Shaping an antibody against the thyroglobulin type-1 domain of mouse SMOC1

The starting design is an antibody Fv that sits on the thyroglobulin type-1 domain of mouse SPARC-related modular calcium-binding protein 1 (SMOC1), mostly through its heavy chain. All structures and binding effects here are computed and would need experiments to confirm them.

Target: QSKCRLERAQALEQAKKPQEAVFVPECGEDGSFTQVQCHTYTGYCWCVTPDGKPISGSSVQNKTPVC

Starting design: VH: QVQLVQSGAEVKKPGASVKVSCKASGYTFTNFLMNWVRQATGQGLEWMGWIMTKFGIAGYAQKFQGRVTMTRNTSISTAYMELSSLRSEDTAVYYCARGIFHGNELIMDYWGQGTTVTVSS VL: QSVLTQPPSVSAAPGQKVTISCSGSSSNIGRYGVSWYQQLPGTAPKLLIYDNNKRPSGIPDRFSGSKSGTSATLGITGLQTGDEADYYCGTNSGRNAATSVFGGGTKLTVL

Here is the predicted structure of the unmutated complex.
Amino acid sequence: QSKCRLERAQALEQAKKPQEAVFVPECGEDGSFTQVQCHTYTGYCWCVTPDGKPISGSSVQNKTPVC
Amino acid sequence: QVQLVQSGAEVKKPGASVKVSCKASGYTFTNFLMNWVRQATGQGLEWMGWIMTKFGIAGYAQKFQGRVTMTRNTSISTAYMELSSLRSEDTAVYYCARGIFHGNELIMDYWGQGTTVTVSS
Amino acid sequence: QSVLTQPPSVSAAPGQKVTISCSGSSSNIGRYGVSWYQQLPGTAPKLLIYDNNKRPSGIPDRFSGSKSGTSATLGITGLQTGDEADYYCGTNSGRNAATSVFGGGTKLTVL
């Protein structure tokens, strides 16, 4: 099990609680974190390292960052 | 029970900075946004911005862009708001408020007790 | 100038009903759910109503909310002296729910 897929599964379970602002990570077909991650509720997207950590200063609202 | 406890009152001179803390308990800190809202004496509520506590990514109201910084320390479940280049107009009570989404609305369901910041020469 | 417009004050006698209006636009109230906050003197705001007309646990049903178009209304029946407070509407603005806005507040006096 990849780190991304495990985190995604946990997030989807938490998202069944409508009171929580849960982030659901995006995974590629190989189970890795996609380079761009987005928070649906706020419209913010950012770049991540291969292990899913946000890259400082990369966040943008309502558009896709250049990674 | 959800509880938000803020740091104590601050007196500052114009041009200084202030950093207010908000310690959360009774819930999973990283699952919720934290909002900051201020209220000058006899005035209404003014939203300043929020922080995604899990990632430290913040969104600020246009009026405060460039002067406000919102951060957190997830190991102690504490959010921070720092306002720089203070002016007398920044004299207000500053609140932290937990943010949740319900449908398409961001709701502030629990509030801290408030922190009075006085800016005077 | 508040993005959402509320009357500055309203008053009514104990036992009566009062309504408080909140007027916005298509980019805020017309698009997003509306919440109402009660601020008793010397205290932090407290959530009264969310999603236009829903009450959190512990809020009595004499508090009600509604929304029509770009306007929202808080209703309070059976007024009590303990209801004397400032009341704020709140909602979101823009393309997504990342920006919050508040009304200017309404002072309720129970005479």

Numbering runs sequentially along each chain. Heavy Asn31, Phe32 and Ile100 meet the target loop spanning Gln19 to Ala21. Heavy Trp50, Met52 and Phe101 gather around target Thr42 with light Asn96 and Ala98. Heavy Phe55 covers a nonpolar patch of target Phe23, Trp46 and Pro54, with heavy Ile57 alongside. Each mutant is built on the best design so far, called the template.

1. Swapping heavy leucine 33 to phenylalanine, heavy glutamate 105 to asparagine and light threonine 99 to lysine is predicted to stabilize binding. Leu33 has no lasting contact, whereas the larger ring reaches target His39 and Thr42. Heavy Asn104 also picks up target Tyr41. The other two positions make no steady contact before or after, so Phe33 is the likeliest contributor, though it is not tested alone. This mutant becomes the template.

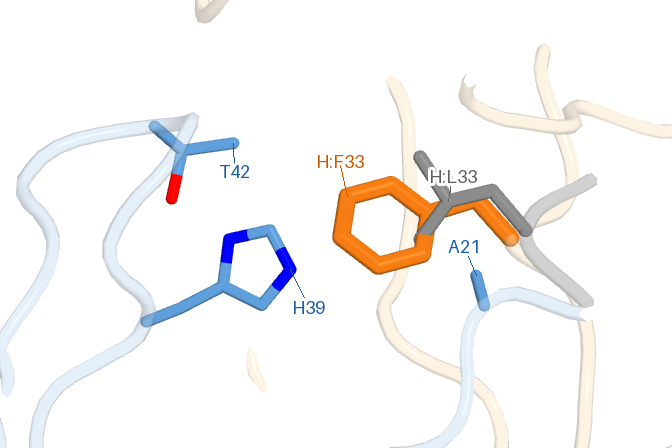
Heavy leucine 33 (gray) to phenylalanine (orange), with target Ala21, His39 and Thr42 in blue. In every panel, a dashed line is a polar contact in that particular model; the description keeps to bonds found in a majority of the models.

2. Relative to the template, light alanine 98 to glycine gives an equivalent binder in the prediction. Alanine rests against target Thr42, while glycine only grazes Thr42 and Gln61. Light Asn96 loses its hydrogen bond to target Gln61, but new heavy chain contacts along target Gln19 to Ala21 may compensate. The template keeps alanine.

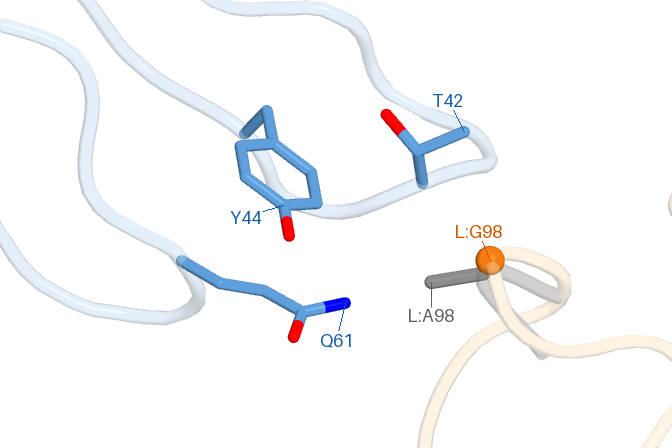
Light alanine 98 to glycine, beside target Thr42, Tyr44 and Gln61.

3. Following the swaps of heavy phenylalanine 55 to valine and light lysine 99 to proline, the antibody is expected to bind about as tightly as the template. Valine keeps target Phe23 but gives up Trp46 and Pro54. Heavy Ile57 now reaches that proline, perhaps offsetting the loss. Neither residue at light 99 engages the target, and neither swap is kept.

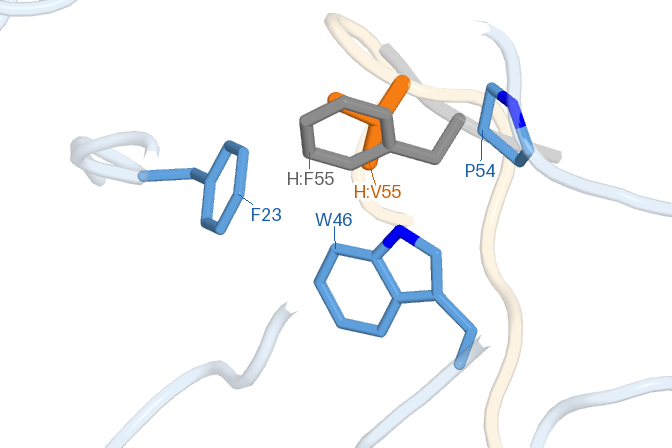
Heavy phenylalanine 55 to valine, with target Phe23, Trp46 and Pro54.

4. The swaps are heavy phenylalanine 32 to histidine, heavy phenylalanine 33 to leucine and light alanine 98 to glycine, and the computed verdict is destabilizing. His32 gains a hydrogen bond to target Glu20, but Leu33 lets go of target His39 and Thr42, and Gly98 only brushes the surface. Since the glycine is neutral alone, suspicion falls on the heavy chain pair. The template stands.

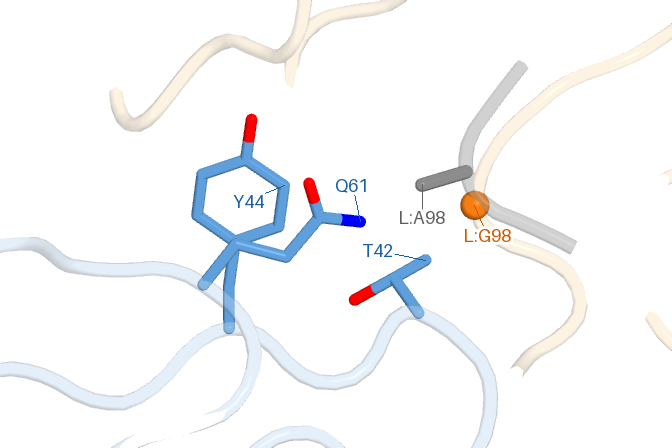
Light alanine 98 to glycine, near target Thr42, Tyr44 and Gln61.

5. Against the template, heavy phenylalanine 55 to proline with heavy isoleucine 57 to valine makes a better predicted binder. Proline touches target Phe23, Trp46 and Pro54, just as phenylalanine does, and Val57 adds Pro54 to that position's contact with Trp46. Proline often nests well against aromatic rings and may also stiffen the antibody loop. Both swaps enter the template.

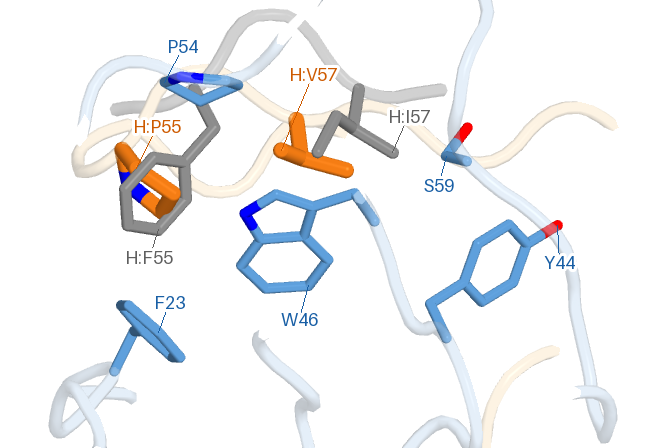
Heavy phenylalanine 55 to proline and isoleucine 57 to valine, with target Phe23, Trp46 and Pro54.

6. After heavy asparagine 31 goes to phenylalanine and heavy phenylalanine 33 to serine, modelled binding is far weaker. Asn31 hydrogen bonds to target Glu20 and pairs backbone to backbone with Ala21. Phe31 lies against target Gln14 and Glu20 but makes neither bond. Little Ser33 loses the ring's contacts with target Ala21, His39 and Thr42. Either loss could explain the drop, and both swaps are discarded.

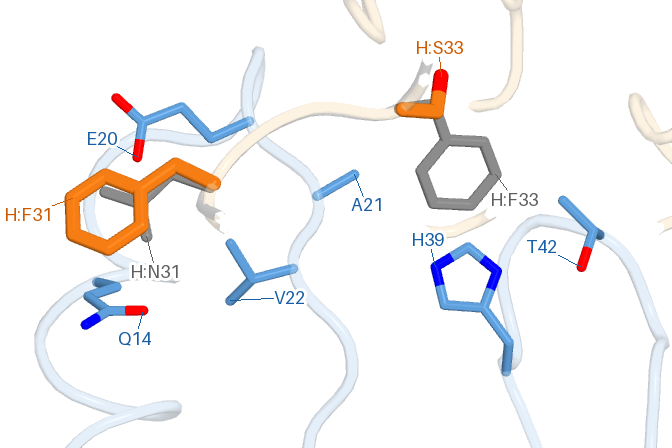
Heavy asparagine 31 to phenylalanine and phenylalanine 33 to serine, with target Glu20, Ala21, His39 and Thr42.

7. Changing light alanine 98 to valine is computed to destabilize binding. Both side chains touch target Thr42. Elsewhere, heavy Met52 gains that threonine while heavy Phe101 loses target His39. The branched side chain may nudge its neighbours, which would fit the tolerance for glycine here. Alanine stays.

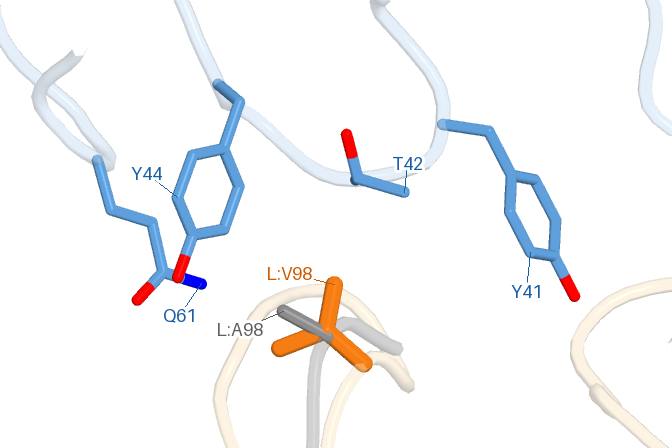
Light alanine 98 to valine, among target Tyr41, Thr42, Tyr44 and Gln61.

8. Compared with the template, heavy valine 57 to isoleucine is predicted to make a better binder. The extra carbon preserves contact with target Trp46 and Pro54 and extends it to Ser59. Isoleucine returns to the template. Because this undoes one swap from mutant 5, the earlier gain can be credited to Pro55.

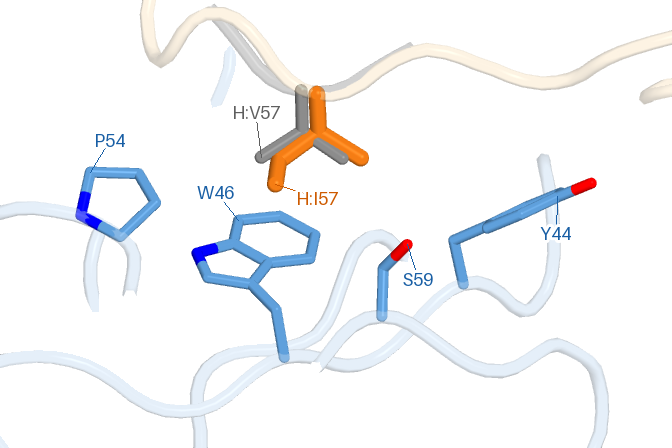
Heavy valine 57 to isoleucine, with target Trp46, Pro54 and Ser59.

9. With heavy asparagine 31 swapped to isoleucine and heavy isoleucine 100 to tyrosine, the antibody is expected to bind less tightly. Ile31 touches target Gln14, Pro18 and Val22, but the hydrogen bonds to Gln14, Glu20 and Ala21 disappear. Tyr100 merely skims target Pro18 and Gln19, whereas isoleucine sits against Gln19. As in mutant 6, nonpolar contact seems a poor substitute for the asparagine's bonds. The template is unchanged.

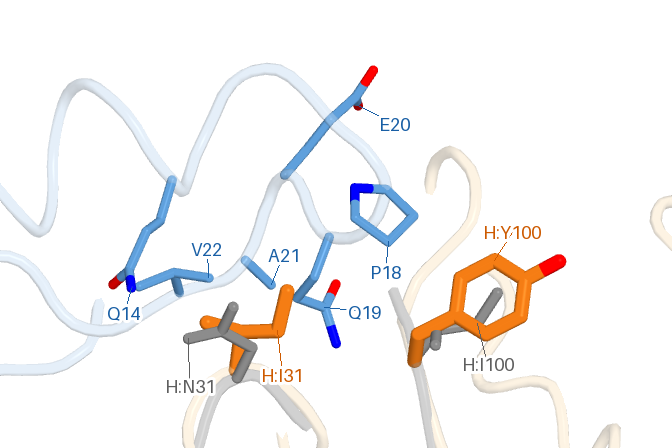
Heavy asparagine 31 to isoleucine and isoleucine 100 to tyrosine, along target Gln14 and Pro18 to Val22.

10. For heavy phenylalanine 32 to histidine, the predicted verdict is slightly destabilizing. Either ring leans on target Glu20, so the local contacts do not explain the difference. Farther off, light Ala97 loses its backbone hydrogen bond to target Tyr41. Phenylalanine remains.

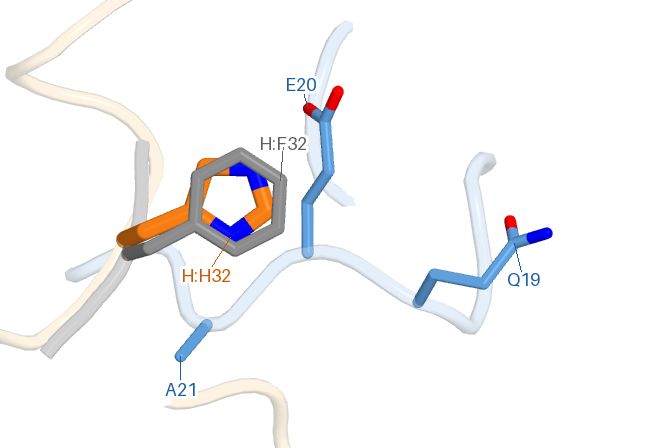
Heavy phenylalanine 32 to histidine, beside target Gln19, Glu20 and Ala21.

11. Relative to the template, heavy proline 55 to valine makes a poorer binder in the model. Valine holds target Phe23 and Trp46, but both it and heavy Ile57 lose target Pro54. This suggests that proline's shape seats the loop across the whole patch in a way that a nonpolar side chain alone does not ensure. Proline is retained.

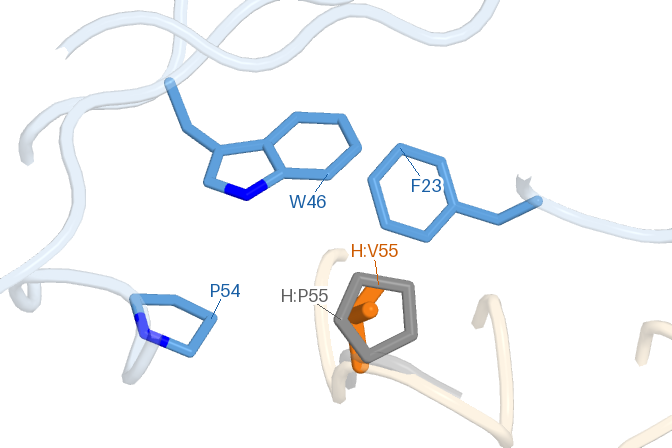
Heavy proline 55 to valine, facing target Phe23, Trp46 and Pro54.

12. Following heavy glycine 59 to tyrosine, light arginine 95 to histidine and light alanine 97 to tyrosine, predicted binding is far weaker. In the template, Gly59 grazes target Tyr44, Arg95 rests on target Asn62, and Ala97 bonds to the backbone of target Tyr41. The mutant cannot be placed reliably, so its contacts are unknown, and crowding by two new tyrosines is only a guess. None of the swaps is kept.

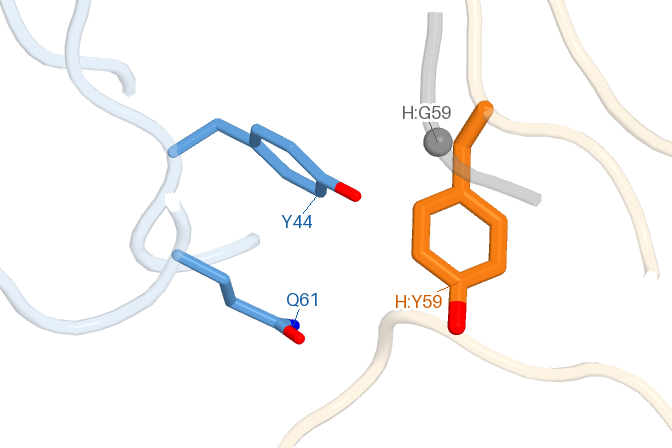
Heavy glycine 59 to tyrosine, with target Tyr44 and Gln61.

13. The swap of heavy phenylalanine 32 to arginine is computed to be slightly destabilizing. Arginine keeps the contact with target Glu20 and adds a salt bridge to it. However, heavy Asn31 and Phe33 lose their holds on target Ala21, and heavy Pro55 slips off target Pro54. Those losses may outweigh both the charge pair and new contacts with target Gln19. The template stands.

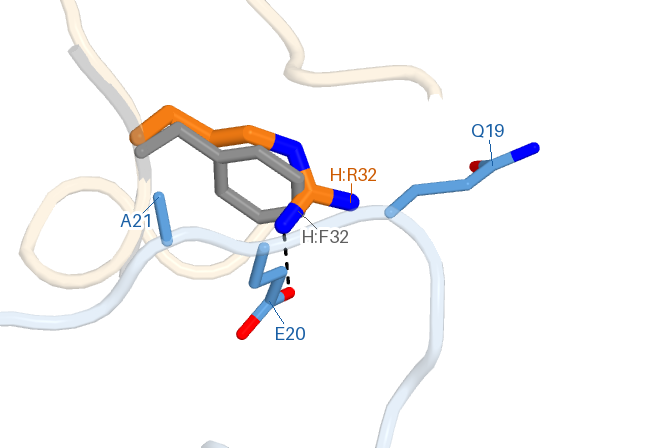
Heavy phenylalanine 32 to arginine, near target Gln19, Glu20 and Ala21.

14. Set against the template, heavy asparagine 104 to tryptophan makes a far poorer predicted binder. Asparagine hardly reaches target Tyr41, while tryptophan presses on both Thr40 and Tyr41. Despite other gains at target Gln19 and Thr42, heavy Asn31 loses its bonds to target Glu20 and Ala21, and heavy Phe33 loses Ala21 too. The bulky ring plausibly shifts the target away from the first heavy loop. The swap is dropped.

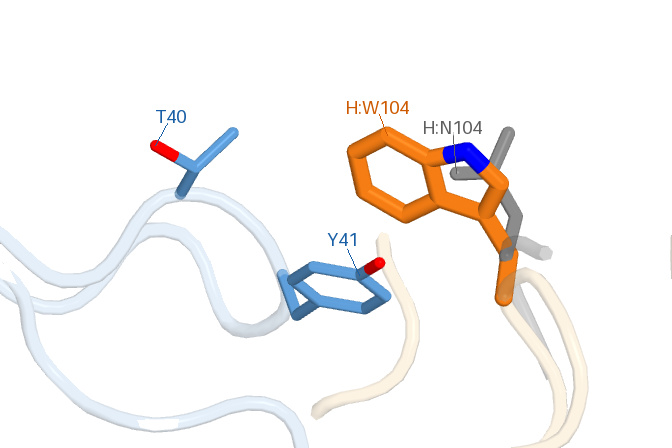
Heavy asparagine 104 to tryptophan, with target Thr40 and Tyr41.

The best design overall is mutant 8. It differs from the start by heavy Phe33, Pro55 and Asn105 and light Lys99. It is predicted to bind far better than the starting design, with moderate confidence in the modelled interface.

Final design: VH: QVQLVQSGAEVKKPGASVKVSCKASGYTFTNFFMNWVRQATGQGLEWMGWIMTKPGIAGYAQKFQGRVTMTRNTSISTAYMELSSLRSEDTAVYYCARGIFHGNNLIMDYWGQGTTVTVSS VL: QSVLTQPPSVSAAPGQKVTISCSGSSSNIGRYGVSWYQQLPGTAPKLLIYDNNKRPSGIPDRFSGSKSGTSATLGITGLQTGDEADYYCGTNSGRNAAKSVFGGGTKLTVL

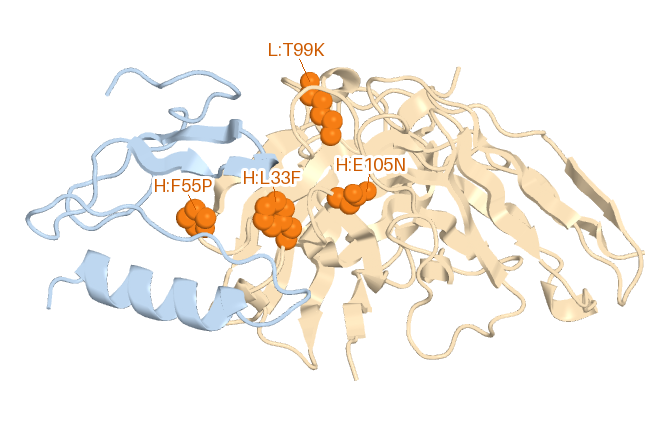
The final complex, with the target pale blue, the antibody pale orange and the changed side chains as orange spheres.

The predictions favor a binder that holds three areas together. At the target's Glu20 and Ala21, they favor a hydrogen-bonding asparagine at heavy 31, with phenylalanine narrowly preferred at heavy 32. Around target His39 and Thr42, they favor an aromatic ring at heavy 33 and a small residue at light 98, alongside heavy Trp50, Met52 and Phe101 and light Asn96, which are never varied. On the target's nonpolar patch, they favor proline at heavy 55 and isoleucine at heavy 57.

They argue against extra bulk at heavy 104 or light 98, and against gaining a salt bridge or a larger contact at the cost of the hold that heavy Asn31 and Phe33 have on target Ala21.